# Refining a minibinder against a bacterial thioesterase domain

The target is a bacterial thioesterase domain-containing protein, and the binder is a 93-residue minibinder.

Target sequence: MFLKDYDVNRSQFSFFTEINTRWRDLDAFNHINHAMYLTYLETGRFDFLNDIKEIKKSLIMASISIDYHKQGYHPSKLFIGQKIVSIGNTSFKMLASIFNNEEDLPLVSSLTVLVCFDFKKQKSFPVPEIIRNKIN

Starting binder: SKFEGMFVAPLYAGNIMAVVAVDDKGNVIIIIYDGDEVAEFEINLKEPSEDQLKKIQEKYPNAKAKKGELEIEIDGHTLKVELEPNSTRIEFS

Predicted structure:
Amino acid sequence: MFLKDYDVNRSQFSFFTEINTRWRDLDAFNHINHAMYLTYLETGRFDFLNDIKEIKKSLIMASISIDYHKQGYHPSKLFIGQKIVSIGNTSFKMLASIFNNEEDLPLVSSLTVLVCFDFKKQKSFPVPEIIRNKIN
Amino acid sequence: SKFEGMFVAPLYAGNIMAVVAVDDKGNVIIIIYDGDEVAEFEINLKEPSEDQLKKIQEKYPNAKAKKGELEIEIDGHTLKVELEPNSTRIEFS
Repeated sequence: MFLKDYDVNRSQFSFFTEINTRWRDLDAFNHINHAMYLTYLETGRFDFLNDIKEIKKSLIMASISIDYHKQGYHPSKLFIGQKIVSIGNTSFKMLASIFNNEEDLPLVSSLTVLVCFDFKKQKSFPVPEIIRNKIN
Repeated sequence: SKFEGMFVAPLYAGNIMAVVAVDDKGNVIIIIYDGDEVAEFEINLKEPSEDQLKKIQEKYPNAKAKKGELEIEIDGHTLKVELEPNSTRIEFS
């Protein structure tokens, strides 16, 4: 399934990371810089996985897809929804959306493919049960 | 730094790491590591230049670019970068 095949609205998520925007996040047109959304999504992804020791050292990114639905502004409070939507043997997919305040429709949606990888052994490994148990 | 205002995504395929940096002006920086750094390229995908593409092709002859799209074959793996007004897609496989 591709990003466009998912429902990305607020009701699809139960885990959220809150971020307050900063003036320095804006482009010359007073919109949030598209590159900043990638940073916000990464922050939310690792917040979602924060209870797994050394997870940052065991994941590689195989792909990221991002859709920009509408512009973001400063000041605003952003809510980054995260969920796991599919799990393979050594890989999993995370769906994410960024919402302004209490809005039901996202500013941004994304789908990221992550692979469990042991850099010392140079091998992928099966998705751990602690990650598998986060799928809902 | 040259990455100021850019999102930096490290992607892996096989023993190769491709560090891809992108901004909202269509600028792309790509650094290729095979243990050590073996290449670095810059290209603007909103207005791709023949000179920028030729520099990539000196190392990776099958590299292709057009407005909003870059594809590089690196040692049997394919790096794809797509920058559109309303979407971003980066894949290395």

The target's site combines a β-strand, Ile60 to Tyr68, with a helical patch around Ala35 and Leu38. The binder's last strand pairs with the target strand through backbone hydrogen bonds, while an early loop faces the helix.

All structures and outcomes here are computed estimates rather than measurements. Each candidate is made from, and compared with, the best design so far, called the reference.

## A9P

Binder Ala9 sits in the early loop and has no steady target contact. When A9P is introduced, the predicted complex is far weaker. Pro9 meets target Met61, and the binder shifts position. Proline restricts the backbone, which may force the loop into an awkward fit in this design.

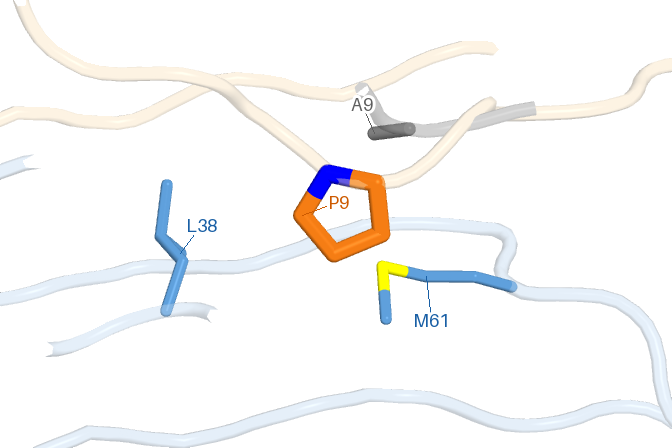
A9P beside target Leu38 and Met61, with the old side chain gray, the new one orange and target residues blue. The close-ups each come from a single predicted structure, whose polar contacts are dashed; the text goes by what most predictions agree on, which may be fewer bonds.

## F7I

In the same loop, binder Phe7 rests against target Ala35, Leu38 and Thr39. In the presence of F7I, modelled binding appears greatly diminished. No reliable bound arrangement emerges. Isoleucine is hydrophobic, but its shorter, β-branched shape may fit the helix poorly.

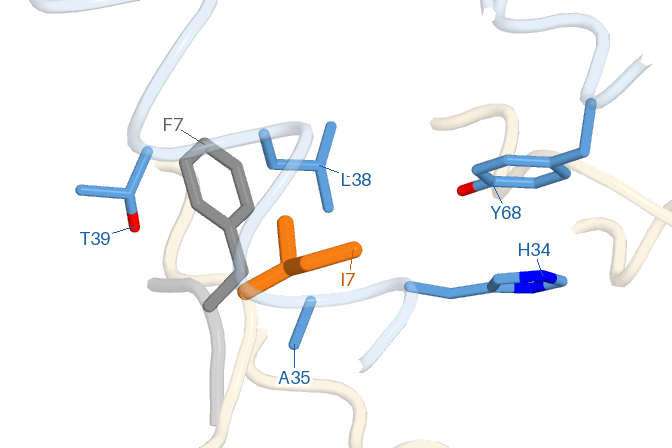
F7I overlaid on the reference pose, near target Ala35, Leu38 and Thr39.

## G5A + E91L

Binder loop residue Gly5 grazes target Asn33 and Ala35, while Glu91, on the binder's last strand, contacts target Ser63. For G5A + E91L, the model expects binding to fall sharply. The binder's placement becomes uncertain. Either lost glycine flexibility or a nonpolar leucine beside serine could be responsible.

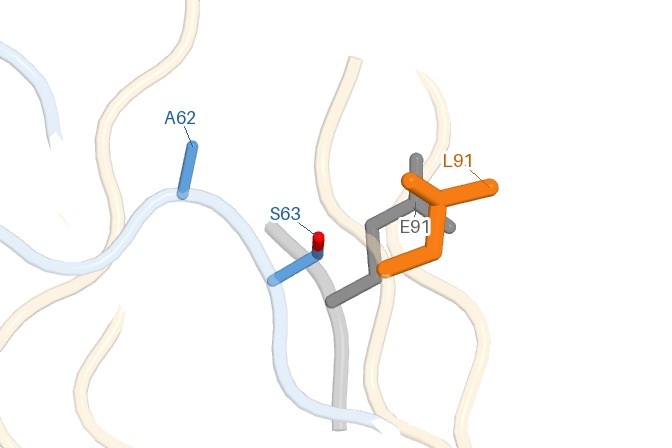
E91L beside target Ala62 and Ser63.

## I90G

Binder Ile90, in the last strand, packs against target Ile64 and shares a backbone hydrogen bond with it. The prediction for I90G is that binding deteriorates severely. The complex has no dependable geometry. Glycine removes the side chain and suits strands poorly, so it probably undermines the pairing.

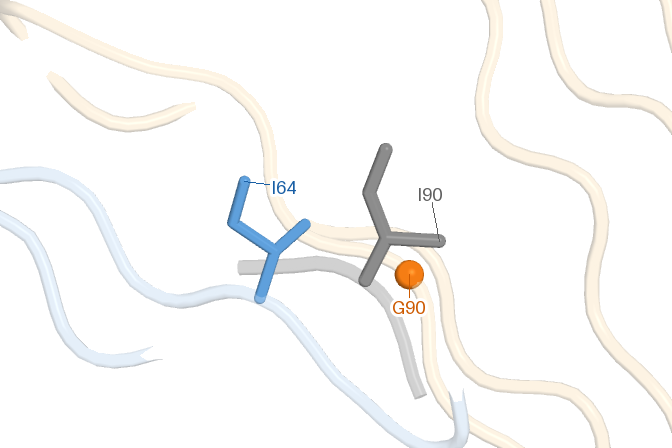
I90G overlaid on the reference pose, beside target Ile64.

## M6L

Binder Met6, in the early loop, only brushes target Ala35. With the reference as the baseline, M6L greatly lowers predicted affinity. The model cannot place the binder with confidence, and so light a contact does not explain the loss.

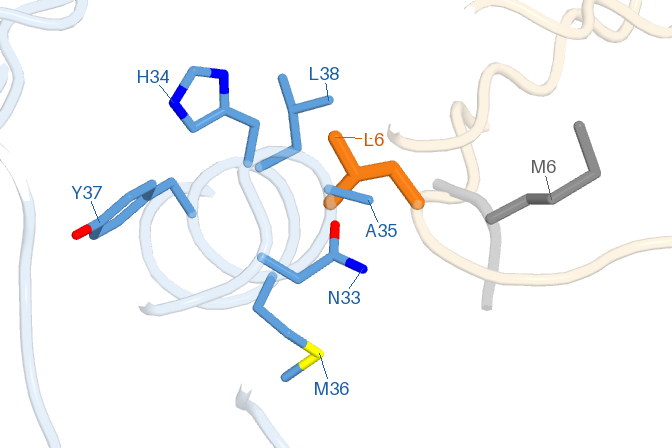
M6L overlaid on the reference pose, near target Asn33 to Leu38.

## L11Q + E91Q

Leu11, on the binder's first strand, lightly touches target Met61, Ala62 and Ser63, and binder Glu91 also meets that serine. In this variant, the binder's computed hold on the target is much weaker. No clear docking remains. Polar glutamine may suit the methionine's surroundings less well than leucine, although the two mutations are not separated.

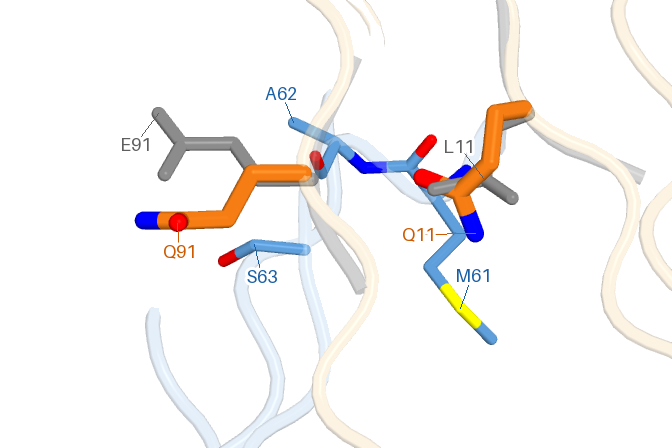
L11Q + E91Q overlaid on the reference pose, near target Met61, Ala62 and Ser63.

## R89G

From the binder's last strand, Arg89 contacts target Ser65, hydrogen-bonds to the backbone of target Ile66 and forms a salt bridge with target Asp67. When R89G is introduced, the modelled complex is far weaker. Its arrangement is unresolved, plausibly because glycine both removes the side-chain interactions and loosens the strand.

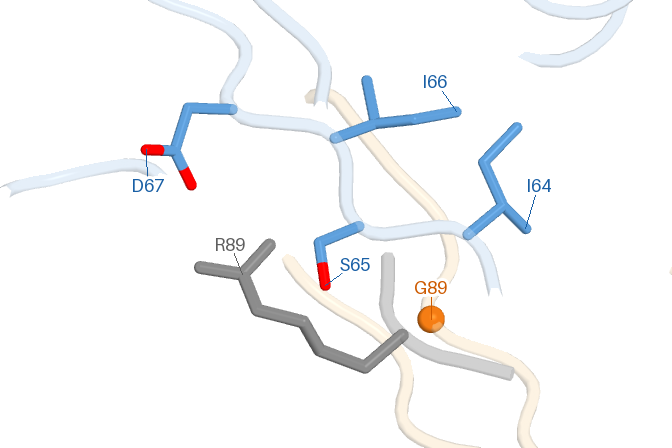
R89G overlaid on the reference pose, near target Ser65, Ile66 and Asp67.

## D24L

Binder loop residue Asp24 lies near another negative charge, target Asp27. In the presence of D24L, predicted binding appears sharply diminished. No trustworthy placement is found. Relieving repulsion might have helped, so the contacts do not explain this result; perhaps the loop needs aspartate for its shape.

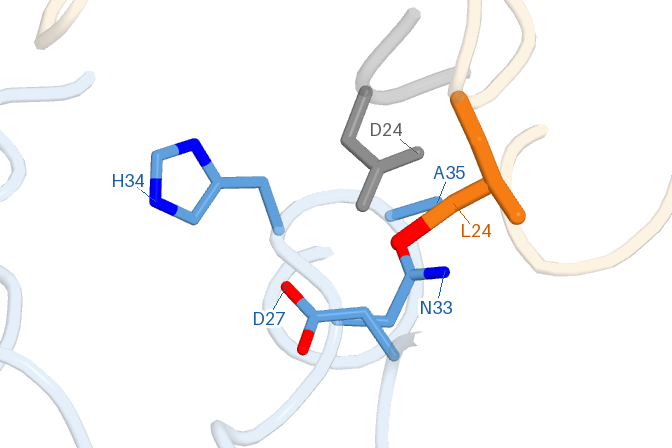
D24L near target Asp27, Asn33, His34 and Ala35.

## F7T + I90V

Binder Phe7 covers target Ala35, Leu38 and Thr39, and binder Ile90 lies against target Ile64. For F7T + I90V, the model expects binding to fall, so the starting design remains the reference. Thr7 only skims target His34, Ala35, Ile66 and Tyr68. Val90 keeps the backbone bond but loses the packing. Both residues are smaller, and either may leave the interface underfilled.

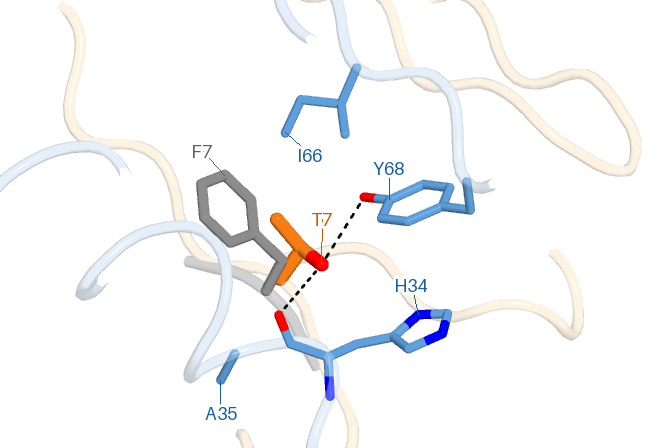
F7T near target His34, Ala35, Ile66 and Tyr68, with the old binder overlaid on the new pose.

## P10T + L83V

Binder Pro10, in the first strand, grazes target Met61, while binder Leu83, in the seventh, has no steady target contact. The prediction for P10T + L83V is that binding improves, and this candidate becomes the reference.

Neither new residue adds a contact itself. Elsewhere, binder Tyr12 gains a backbone hydrogen bond with target Met61, Phe7 reaches target Ile64, and Ser87 meets target Asp67. Binder Phe7 leaves target Ala35, and Thr88 loses its packing and hydrogen bond with target Tyr68. Removing proline may let the first strand pair more regularly, but L83V could also contribute.

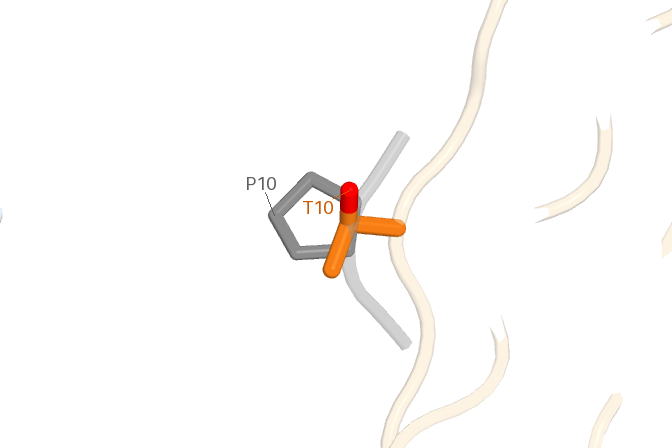
P10T, with no target residue close enough to be drawn.

## M6T + V8I

In the binder's early loop, Met6 brushes target Ala35 and Val8 brushes target Leu38. Against the new reference, M6T + V8I greatly lowers computed affinity. The binder has no well-defined position. These faint contacts offer little explanation, though an altered loop shape is possible.

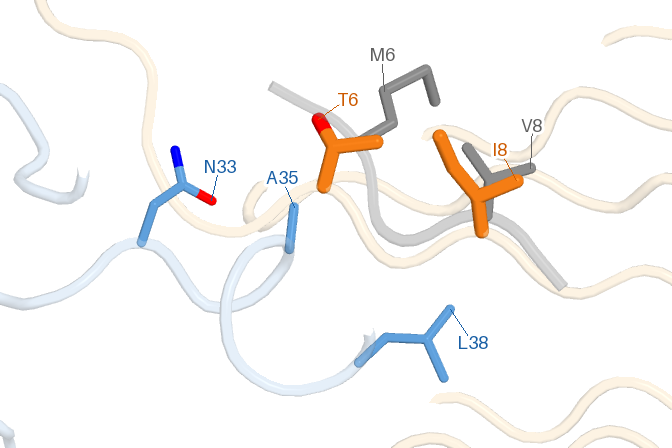
M6T + V8I overlaid on the reference pose, near target Asn33, Ala35 and Leu38.

## S87R + I90H

On the binder's last strand, Ser87 contacts target Asp67 and Ile90 pairs with the backbone of target Ile64. In this variant, the binder's predicted hold is much weaker. No reliable complex emerges. Arginine could in principle attract the aspartate, but its bulk, or a polar histidine beside the target's isoleucine, may disrupt the pairing.

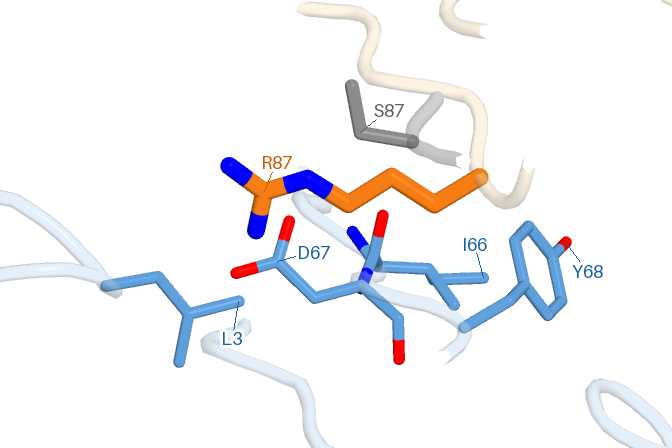
S87R overlaid on the reference pose, near target Leu3, Ile66, Asp67 and Tyr68.

## L11M + F92H

Binder Leu11 now packs against target Met61 and Ser63, while Phe92, in the binder's last strand, pairs with the backbone of target Ala62. When L11M + F92H is introduced, the computed complex is far weaker. Its geometry is uncertain. Histidine can make the same backbone bond, so altered side-chain packing at either position seems the likelier cause.

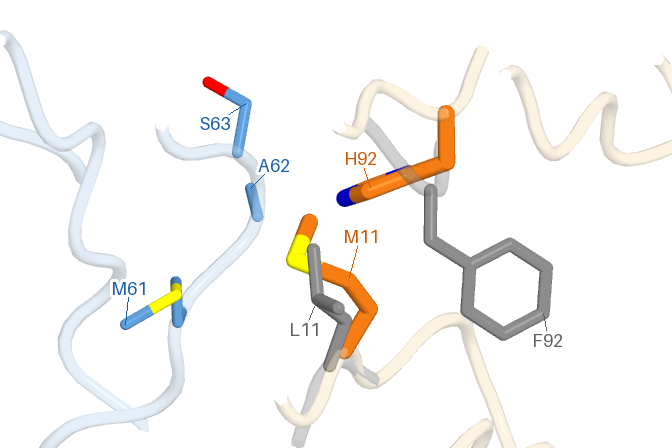
L11M + F92H overlaid on the reference pose, near target Met61, Ala62 and Ser63.

## F7M

In the reference, binder Phe7 touches target Leu38, Ile64 and Ile66. In the presence of F7M, modelled binding appears enhanced, and the mutation is carried forward. Met7 contacts Leu38 and Ile66 but not Ile64. Its flexible, unbranched side chain may settle between helix and strand more comfortably than a rigid ring.

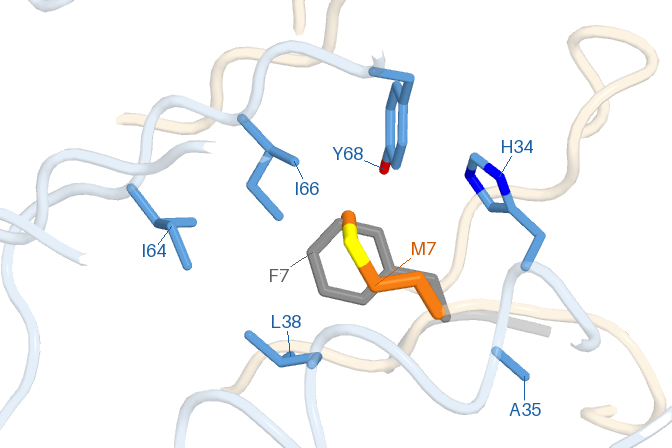
F7M among target residues including Leu38, Ile64 and Ile66.

## M7Y + D24E

Binder Met7 lies against target Leu38 and Ile66, while binder Asp24 touches target His34 and remains near target Asp27. For M7Y + D24E, the model expects binding to fall, and neither mutation is kept.

Tyr7 contacts target Ala35, Leu38 and Ile64 but misses Ile66, and binder Leu11 loses target Ser63. Glu24 retains the aspartate's neighbors. The bulky ring may displace the loop, although the longer glutamate cannot be excluded as a cause.

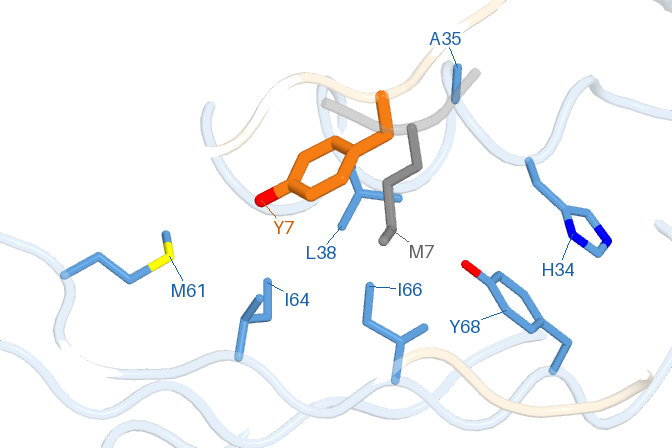
M7Y near target Ala35, Leu38, Ile64 and Ile66.

## A9P + D23N

Binder Ala9 now grazes target Leu38 and Ile64, and Asp23, on the binder's second strand, just reaches target His34. The prediction for A9P + D23N is that binding improves, and both mutations are kept.

Pro9 nestles against target Leu38 and Ile64, while Asn23 has no steady target contact. Binder Arg89 gains packing against target Phe2 and loses its salt bridge with target Asp67. Proline appears to fill a hydrophobic gap, yet it fares badly in the starting design. The intervening mutations may have repositioned the loop, or D23N may supply the benefit.

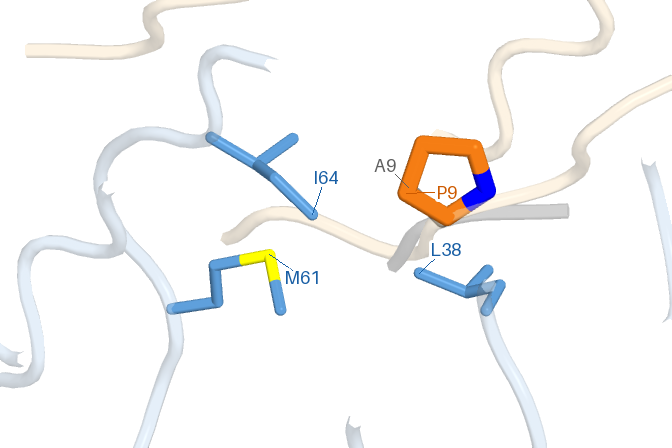
A9P near target Leu38, Met61 and Ile64.

## V8W + N86M

Binder Val8, in the early loop, lightly touches target Leu38, while binder Asn86, in the loop before the last strand, shares a backbone hydrogen bond with target Tyr68. With the reference as the baseline, V8W + N86M greatly lowers predicted affinity, and neither mutation is kept.

Trp8 makes no lasting contact with the target. Met86 preserves the backbone bond and adds packing against target Tyr68. These modest changes do not explain so large a loss; either larger side chain may distort its loop.

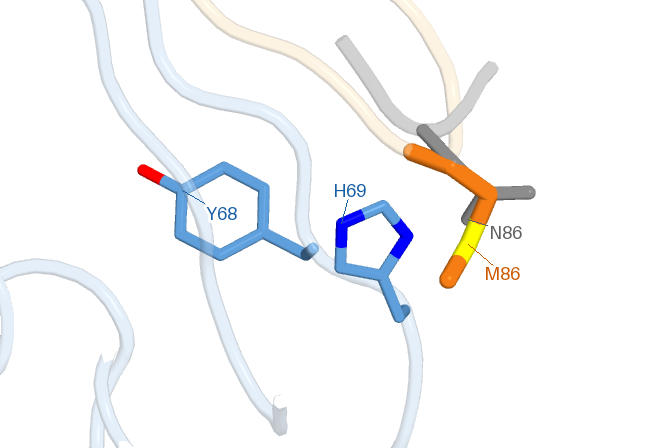
N86M beside target Tyr68 and His69.

## The resulting design

The best design carries F7M + A9P + P10T + D23N + L83V. It is predicted to bind far better than the starting binder, and its interface is modelled with confidence.

Final binder: SKFEGMMVPTLYAGNIMAVVAVNDKGNVIIIIYDGDEVAEFEINLKEPSEDQLKKIQEKYPNAKAKKGELEIEIDGHTLKVEVEPNSTRIEFS

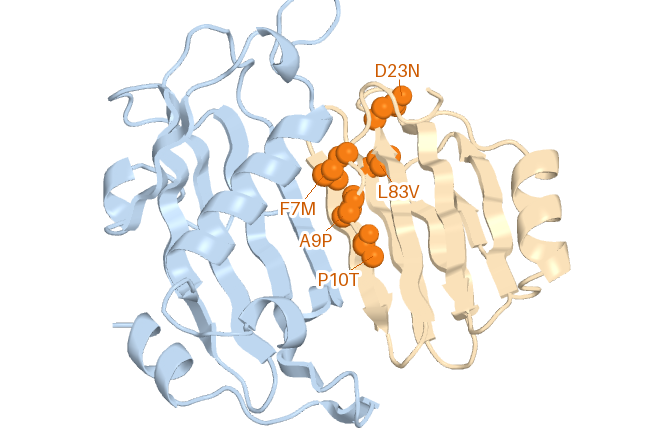
The final complex, with the target pale blue, the binder pale orange and side chains that differ from the start as orange spheres.

## What this target wants

The predictions favor backbone pairing along the target strand. Binder Asn86, Thr88, Ile90 and Phe92 bond to target Tyr68, Ile66, Ile64 and Ala62, respectively, and binder Tyr12 bonds to target Met61. Nearby, binder Ser87 hydrogen-bonds to target Asp67 and joins binder Glu82, Glu84 and Arg89 around target Phe2.

They also favor well-fitted nonpolar side chains against target Leu38, Ile64 and Ile66: flexible methionine at binder position 7 and, in the final background, proline at 9. On the binder's first strand, the favored design has threonine at 10, leucine at 11 against target Met61, and an aromatic ring at 12 against target Ile60 and Phe119.

In the binder, the predictions argue against glycine at 89 or 90, β-branched residues at 7, and leucine at 6 or 24. Larger residues at 8, methionine at 86, histidine at 90 or 92 and replacements of Leu11 or Glu91 also warrant caution, although these are tried only alongside other mutations.